The target is the UPF0473 protein stu1961.

Target sequence: MSHNHDHNHDHEVITLVDEQGNETLFEILLTIDGREEFGKNYVLLVPAGAEEDADGEIEIQAYSFTENEDGTEGDLQPIPEDSDAEWDMIEEVFNSFIDEN

Starting binder sequence: SYYYLVLVRYAVRDPRDPSKVITYMLLLRWDAERESYEEMLNRVRRSIRARMREEYGVELSDEEIEEIMSRARIRLTLVEAPLN

In silico complex, binder last:
């Protein structure tokens, strides 16, 4: 199954569908392997085709996921607001990612 | 030269399902020599209002914005701009 290495090279996109059936296309910015520390993987998303606004602001969405028993990726799950350890890790990895680019 | 990378983690109640909370990350750059901290926070407020308007068609009240801001987590990282 593809890991963050393969998906980073492919500039992968996904579609999220809300409860009203509205579809939004997102670009995968980064995937994070958190299996050892948290038992989960993470994905950071930006809307496909999004441009920085005039102030250079970018809104990012983060979700967790796990692998299903058949090796496919499970559904994206929200990360609880108060899960500080998960959010601290995500923010630290993202800062390193931005710093390298 | 130096600027701050500002990561803002904030949460809103889903207007379509108030039992759900949605967490967002906002990334922005802040040059403290050109812009006060409060001016930077006003950019955050505008971004949150814009998100809710664009995604849900909702205009947040002043009270709702300040409640979101009071719970938001702000992380500042000082970064050196490239010398070129």

Every structure and binding outcome described here comes from prediction, and none has been measured.

The first trial puts glutamine in place of Glu55, a residue on the binder's first helix with no lasting contact to the target. Computed binding stays about level, and the starting sequence remains the working design. The glutamine makes no steady contact either, so the charge here probably matters little to the interface.

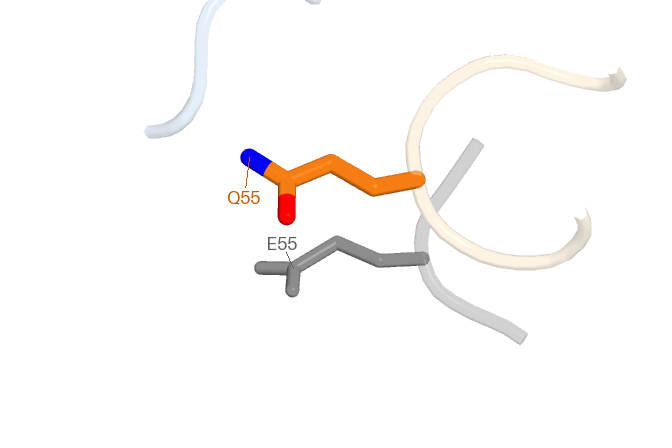
Glutamine (orange) in place of Glu55 (gray), with no target residue, blue in these close-ups, near enough to be drawn. The close-ups each come from a single predicted structure, whose polar contacts are dashed; a bond that most other predictions lack is treated as absent in the text.

Next comes asparagine in place of Arg9, on the binder's first strand. The arginine forms salt bridges with the target's Asp84 and Glu91 and lies against its Trp87. This swap is predicted to weaken binding and is dropped. The variant cannot be placed reliably on the target, perhaps because a short polar amide replaces neither the arginine's charge nor its nonpolar stem.

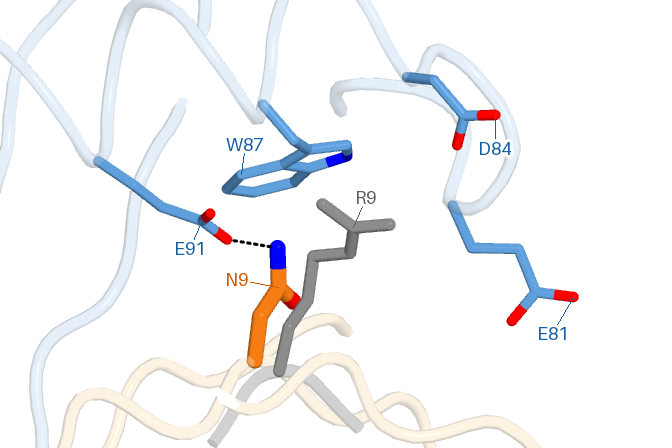
Asparagine in place of Arg9, near the target's Glu81, Asp84, Trp87 and Glu91.

On the binder's third strand, methionine goes in place of Arg75, which rests against the target's Glu91 and pairs with its charge. The variant scores below the working design and is set aside. No dependable pose emerges. Methionine keeps much of the length, so the missing charged tip is the likely cause.

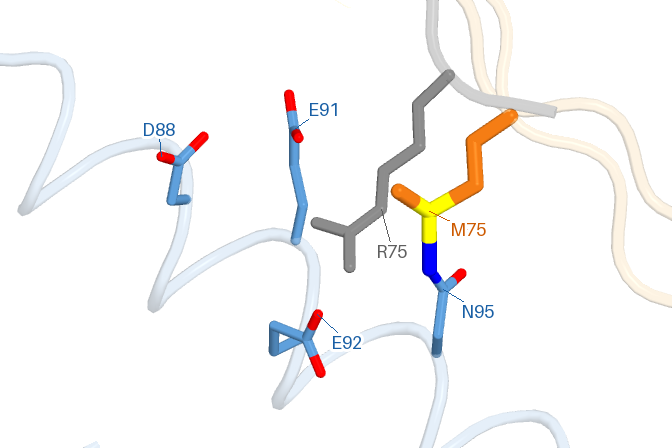
Methionine in place of Arg75, near the target's Asp88, Glu91, Glu92 and Asn95.

Three swaps then arrive together: asparagine in place of Met25, histidine in place of Arg51 and glutamine in place of Thr77. Met25, on the second strand, shares a backbone hydrogen bond with target Ile60 and nestles against that residue and Trp87. Arg51, on the first helix, forms a salt bridge with target Glu59, and Thr77, on the third strand, hydrogen-bonds to target Asn95. Computed binding goes down sharply, and none is kept. The docking becomes uncertain. A polar amide among the nonpolar neighbors of position 25 is a reasonable suspect, but the effects cannot be separated.

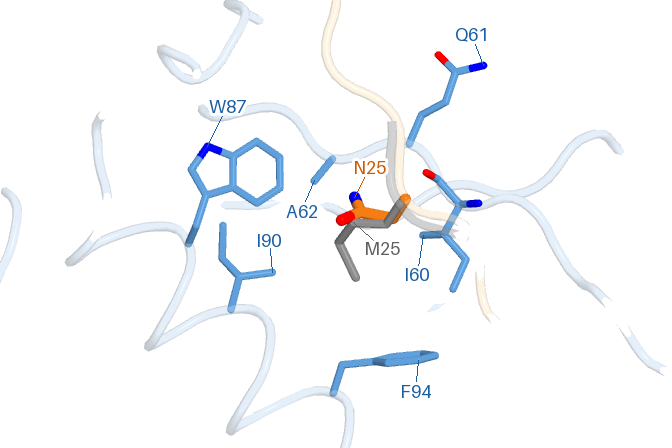
Asparagine in place of Met25, laid onto the working design's pose, near the target's Ile60, Trp87, Ile90 and Phe94.

Histidine is tried in place of Arg29, a second-strand residue that forms a salt bridge with the target's Glu52. The swap is predicted to be harmless, though it is not adopted. The histidine only grazes target Glu52 and Gly56, which suggests that this salt bridge is dispensable.

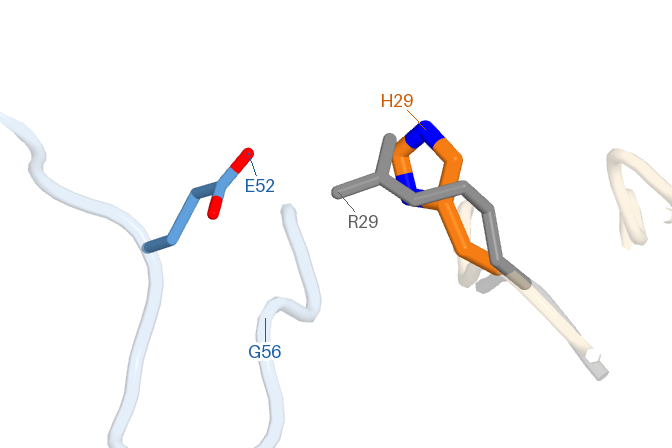
Histidine in place of Arg29, beside the target's Glu52 and Gly56.

In the first helix, asparagine goes in place of Ser47, which just brushes the target's Glu57 and Glu59. The variant scores about the same, so serine stays. Asparagine skims the same two residues, and exchanging one small polar group for another at so loose a contact seems to change little.

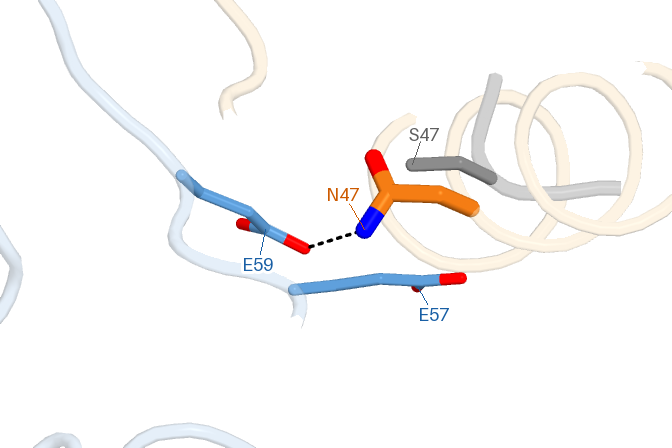
Asparagine in place of Ser47, beside the target's Glu57 and Glu59.

The next trial combines isoleucine in place of Arg9 with two second-strand swaps, methionine in place of Leu28 and proline in place of Arg29. On the target, Arg9 engages Asp84, Trp87 and Glu91, Leu28 leans on Glu57, and Arg29 pairs with Glu52. Computed binding is essentially unchanged, and the working design stands. Ile9 lies against target Trp87 and Glu91, Met28 keeps the Glu57 contact, and Pro29 meets target Gly56. Elsewhere the binder's Arg73 gains a salt bridge to target Asp88, while its Tyr10, Arg16 and Tyr24 lose contacts. Nonpolar packing and the new bridge may offset the losses, though no single swap can be credited.

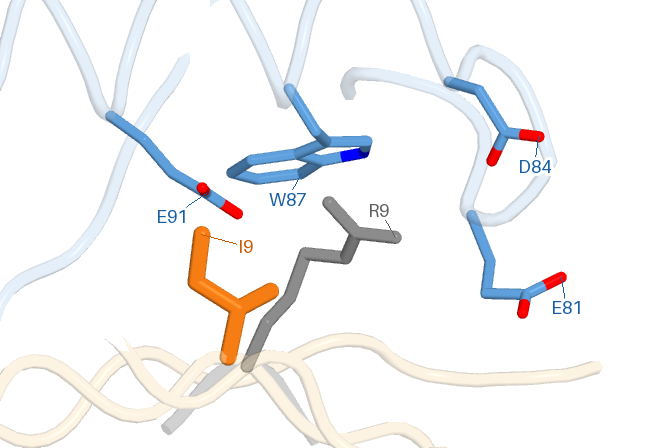
Isoleucine in place of Arg9, near the target's Glu81, Asp84, Trp87 and Glu91.

Valine now goes in place of Thr23, which sits on the second strand against the target's Trp87. This is predicted to strengthen binding, and Val23 enters the working design. It keeps the tryptophan contact and adds one with target Glu81. The two side chains have nearly the same shape, with a methyl replacing a hydroxyl, so the gain probably comes from offering the indole ring a fully nonpolar neighbor.

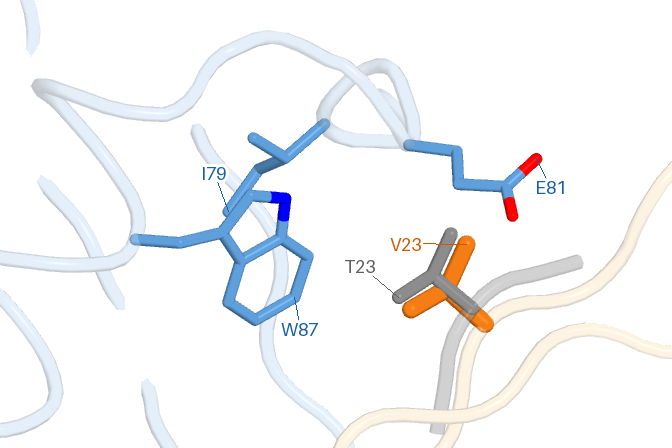
Valine in place of Thr23, near the target's Ile79, Glu81 and Trp87.

At the same position, glutamate is tried in place of Val23, the residue now touching target Glu81 and Trp87. The variant scores far below the working design, so valine stays. With no convincing pose to inspect, the likely explanation is that a carboxylate sits badly against an aromatic ring and is repelled by the target's nearby glutamate.

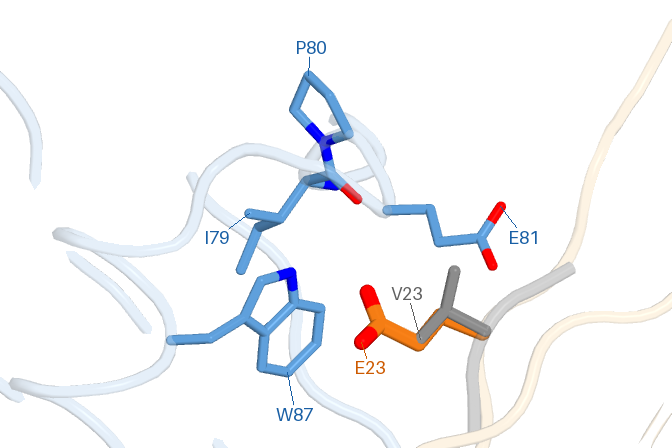
Glutamate in place of Val23, laid onto the working design's pose, near the target's Ile79, Pro80, Glu81 and Trp87.

Then comes histidine in place of Arg43, which reaches from the first helix to lie on target Asp55 and form a salt bridge with Glu57. Computed binding hardly moves, and arginine is retained. The histidine makes only glancing contact with both acids, while the binder's Leu27 picks up packing against target Ile58. This salt bridge also appears to be one the interface can spare.

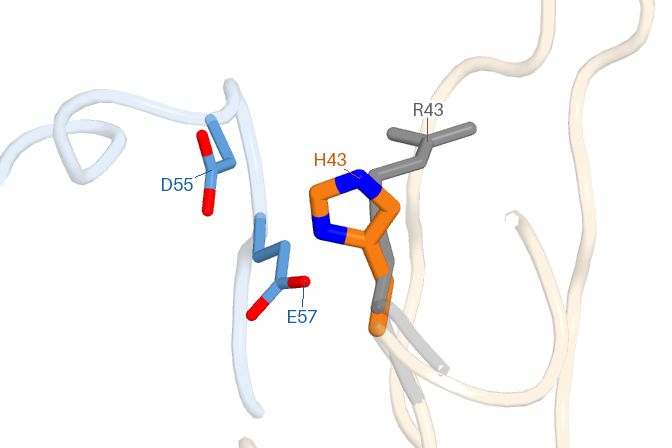
Histidine in place of Arg43, beside the target's Asp55 and Glu57.

Back on the first strand, glutamate goes in place of Arg9, the partner of target Asp84, Trp87 and Glu91. The swap is predicted to be very harmful and is discarded. The binder has no well-defined position on the target. Reversing the charge presumably turns attraction to the two acids into repulsion, without the nonpolar surface that isoleucine offers.

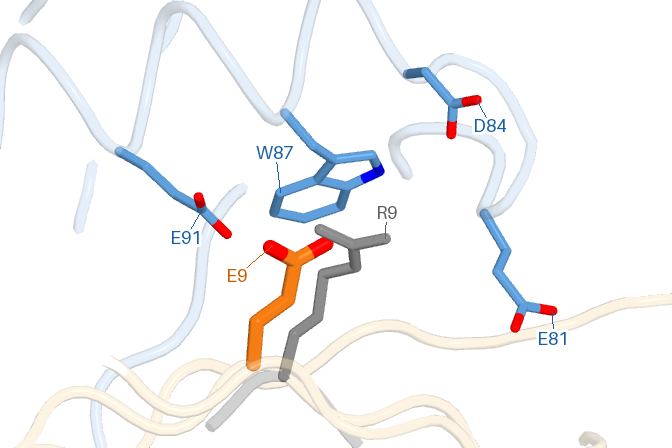
Glutamate in place of Arg9, near the target's Glu81, Asp84, Trp87 and Glu91.

Another combination puts methionine in place of Arg9, tyrosine in place of Val23 and alanine in place of Arg43. The first two positions share the target's Trp87 and touch the acids around it, while Arg43 meets target Asp55 and Glu57. Together the swaps are predicted to impair binding severely, and all are dropped. The modelled complex is too uncertain to read. Tyrosine may be too bulky for the space valine fills, and two positive charges are lost against an acidic surface, but the blame cannot be divided.

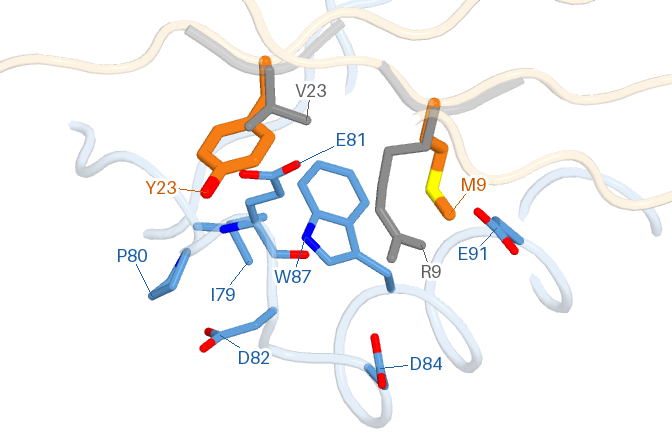
Methionine in place of Arg9 and tyrosine in place of Val23, laid onto the working design's pose, near the target's Glu81, Asp84, Trp87 and Glu91.

Three arginines change in the following trial, with tryptophan in place of Arg43, histidine in place of Arg71 on the second helix, and asparagine in place of Arg75. Their salt bridges run to the target's Glu57, to its Glu81, and to its Asp88 and Glu91, respectively. Computed binding goes down, and the arginines stay. Trp43 settles on target Gly56 and hydrogen-bonds to Glu57, which the binder's Leu26 now also touches, but His71 and Asn75 have no stable partners. The loss at position 75 plausibly contributes, given the earlier result with methionine there.

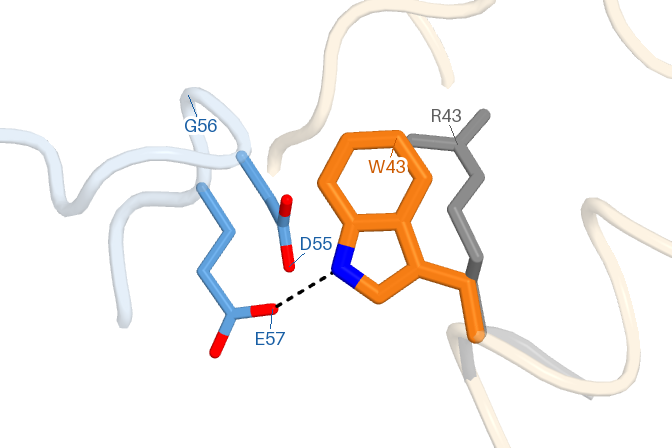
Tryptophan in place of Arg43, beside the target's Asp55, Gly56 and Glu57.

In a binder loop, glutamine goes in place of Lys20, which pairs with the target's Glu19. The swap is predicted to be neutral and is not carried forward. The salt bridge disappears with nothing to replace it, so this pairing between two loops probably contributes little.

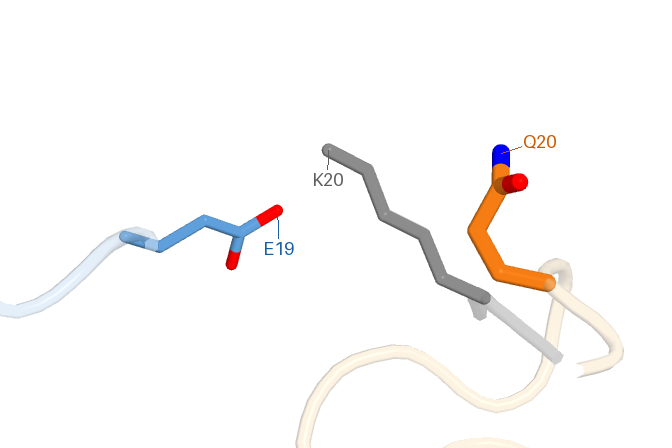
Glutamine in place of Lys20, beside the target's Glu19.

The next trial brings leucine in place of Met25, tyrosine in place of Arg51 and arginine in place of Glu54. Met25 touches target Ile60 and Trp87, Arg51 pairs with target Glu59, and Glu54, on the first helix, has no regular partner across the interface. The variant scores above the working design, and all three swaps are kept. Leu25 preserves the backbone hydrogen bond to target Ile60 and lies against Trp87 and Glu91. Tyr51 rests on target Glu59 without the salt bridge, and Arg54 makes no steady contact. Leucine's nonpolar fit, the tyrosine ring or the removal of an acid from a binder facing an acidic target could each be responsible.

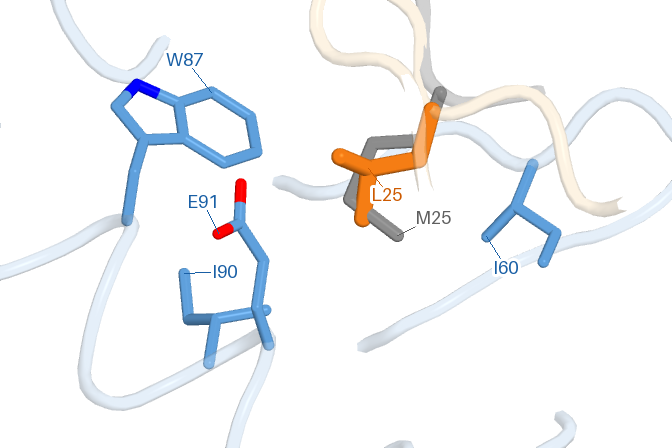
Leucine in place of Met25, near the target's Ile60, Trp87, Ile90 and Glu91.

In this new background, threonine goes in place of Val23, which still contacts target Glu81 and Trp87. The reversal is predicted to weaken binding, so valine remains. Threonine holds on to the tryptophan but loses the Glu81 contact. This mirrors the earlier trial and supports the idea that the site prefers a methyl to a hydroxyl.

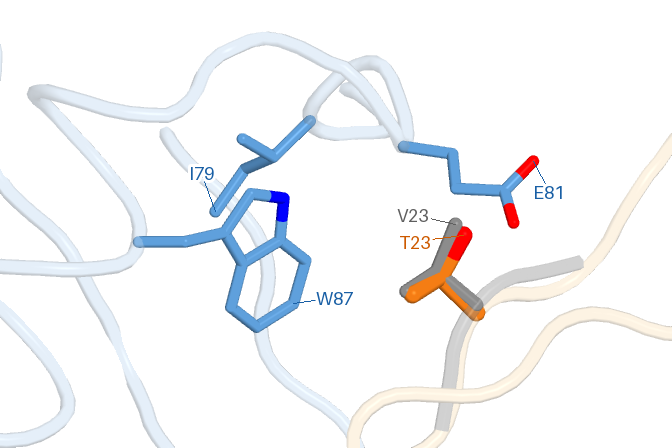
Threonine in place of Val23, near the target's Ile79, Glu81 and Trp87.

Further along the second strand, phenylalanine is tried in place of Leu27, whose backbone hydrogen-bonds to target Ile58 and whose side chain meets target Phe94. Computed binding goes up, and Phe27 joins the working design. The backbone bond survives, and the ring now touches the target's Ile58, Phe94 and Ile98. The binder's Leu5 also gains a contact with target Asn95, while Leu25 loses its contact with target Trp87. The larger ring probably fills the hydrophobic space between the target's strand and helix more completely.

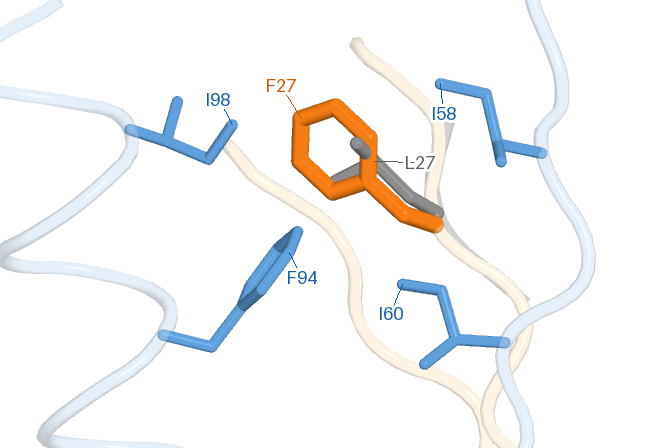
Phenylalanine in place of Leu27, among the target's Ile58, Ile60, Phe94 and Ile98.

Proline then goes in place of Tyr24, a second-strand residue lying against the target's Gln61. The variant scores about level with the working design, which keeps its tyrosine. Pro24 only skims target Glu59 and Ile60, so the tyrosine contact seems expendable. Proline often disrupts a strand, and the contacts do not explain why it is tolerated here.

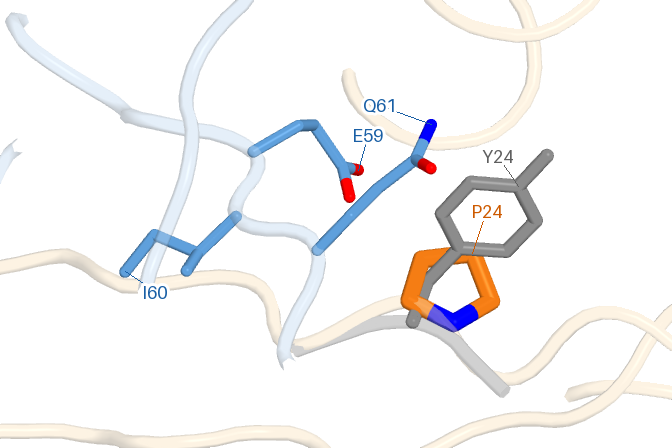
Proline in place of Tyr24, beside the target's Glu59, Ile60 and Gln61.

Valine is tried in place of Arg9, which by now hydrogen-bonds to the backbone of target Glu81 as well as engaging Asp84, Trp87 and Glu91. The swap is predicted to impair binding greatly, and arginine stays. Val9 keeps only the Trp87 contact. The binder's Arg73 gains salt bridges to target Asp88 and Glu91, and its Leu25 shifts from target Glu91 to Ile60, evidently without making up the loss. Valine may be too short to pack as isoleucine does, although that variant has a different background and two companion swaps.

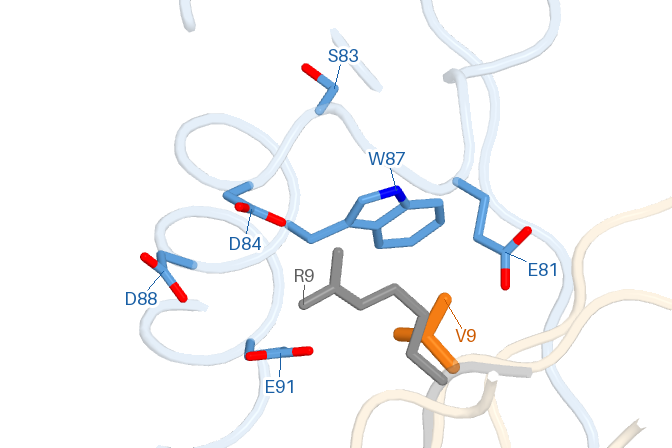
Valine in place of Arg9, near the target's Glu81, Asp84, Trp87, Asp88 and Glu91.

The best design of the run therefore carries Val23, Leu25, Phe27, Tyr51 and Arg54. Its predicted binding is far better than that of the starting binder, and its interface is modelled with confidence.

Final binder sequence: SYYYLVLVRYAVRDPRDPSKVIVYLLFLRWDAERESYEEMLNRVRRSIRAYMRREYGVELSDEEIEEIMSRARIRLTLVEAPLN

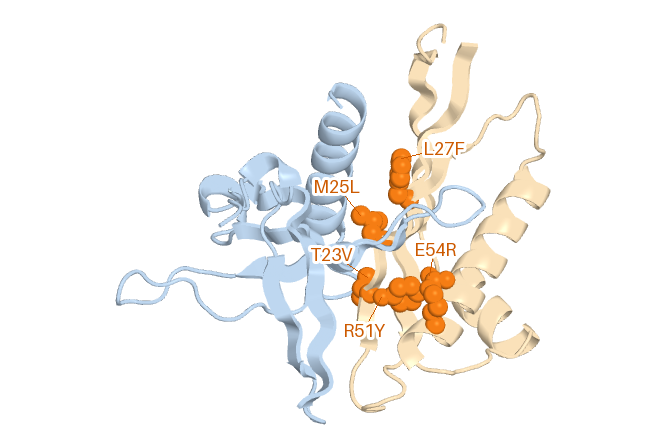
The final complex, with the target in pale blue, the binder in pale orange and the side chains that differ from the start as orange spheres.

For this target, the predictions favor a binder whose second strand pairs with the target's strand, through backbone hydrogen bonds from positions 25 and 27 to Ile60 and Ile58, and presents nonpolar side chains to the target's helix. Position 23 does best with a small hydrophobe, valine, against target Trp87. Position 27 does better with phenylalanine than leucine, reaching target Ile58, Phe94 and Ile98. Position 25 accommodates methionine or leucine, though the predicted gain with Leu25 cannot be separated from Tyr51 and Arg54.

Around this core, the predictions favor arginine at binder positions 9 and 75, facing the target's helical acids Asp84, Asp88 and Glu91. The only tolerated replacement for Arg9 is isoleucine, seen alongside two other swaps. Other salt bridges appear to matter less, since those from binder Lys20, Arg29 and Arg43 can each be given up with little computed effect, and the swaps tried at positions 24, 47 and 55 are similarly neutral.

The predictions argue against an acid at binder position 9 or 23, a short side chain such as asparagine or valine at 9, threonine at 23, and loss of the positive charge at 75. Tyrosine at 23 and asparagine at 25 also look unfavorable, though the evidence for both comes only from combined swaps.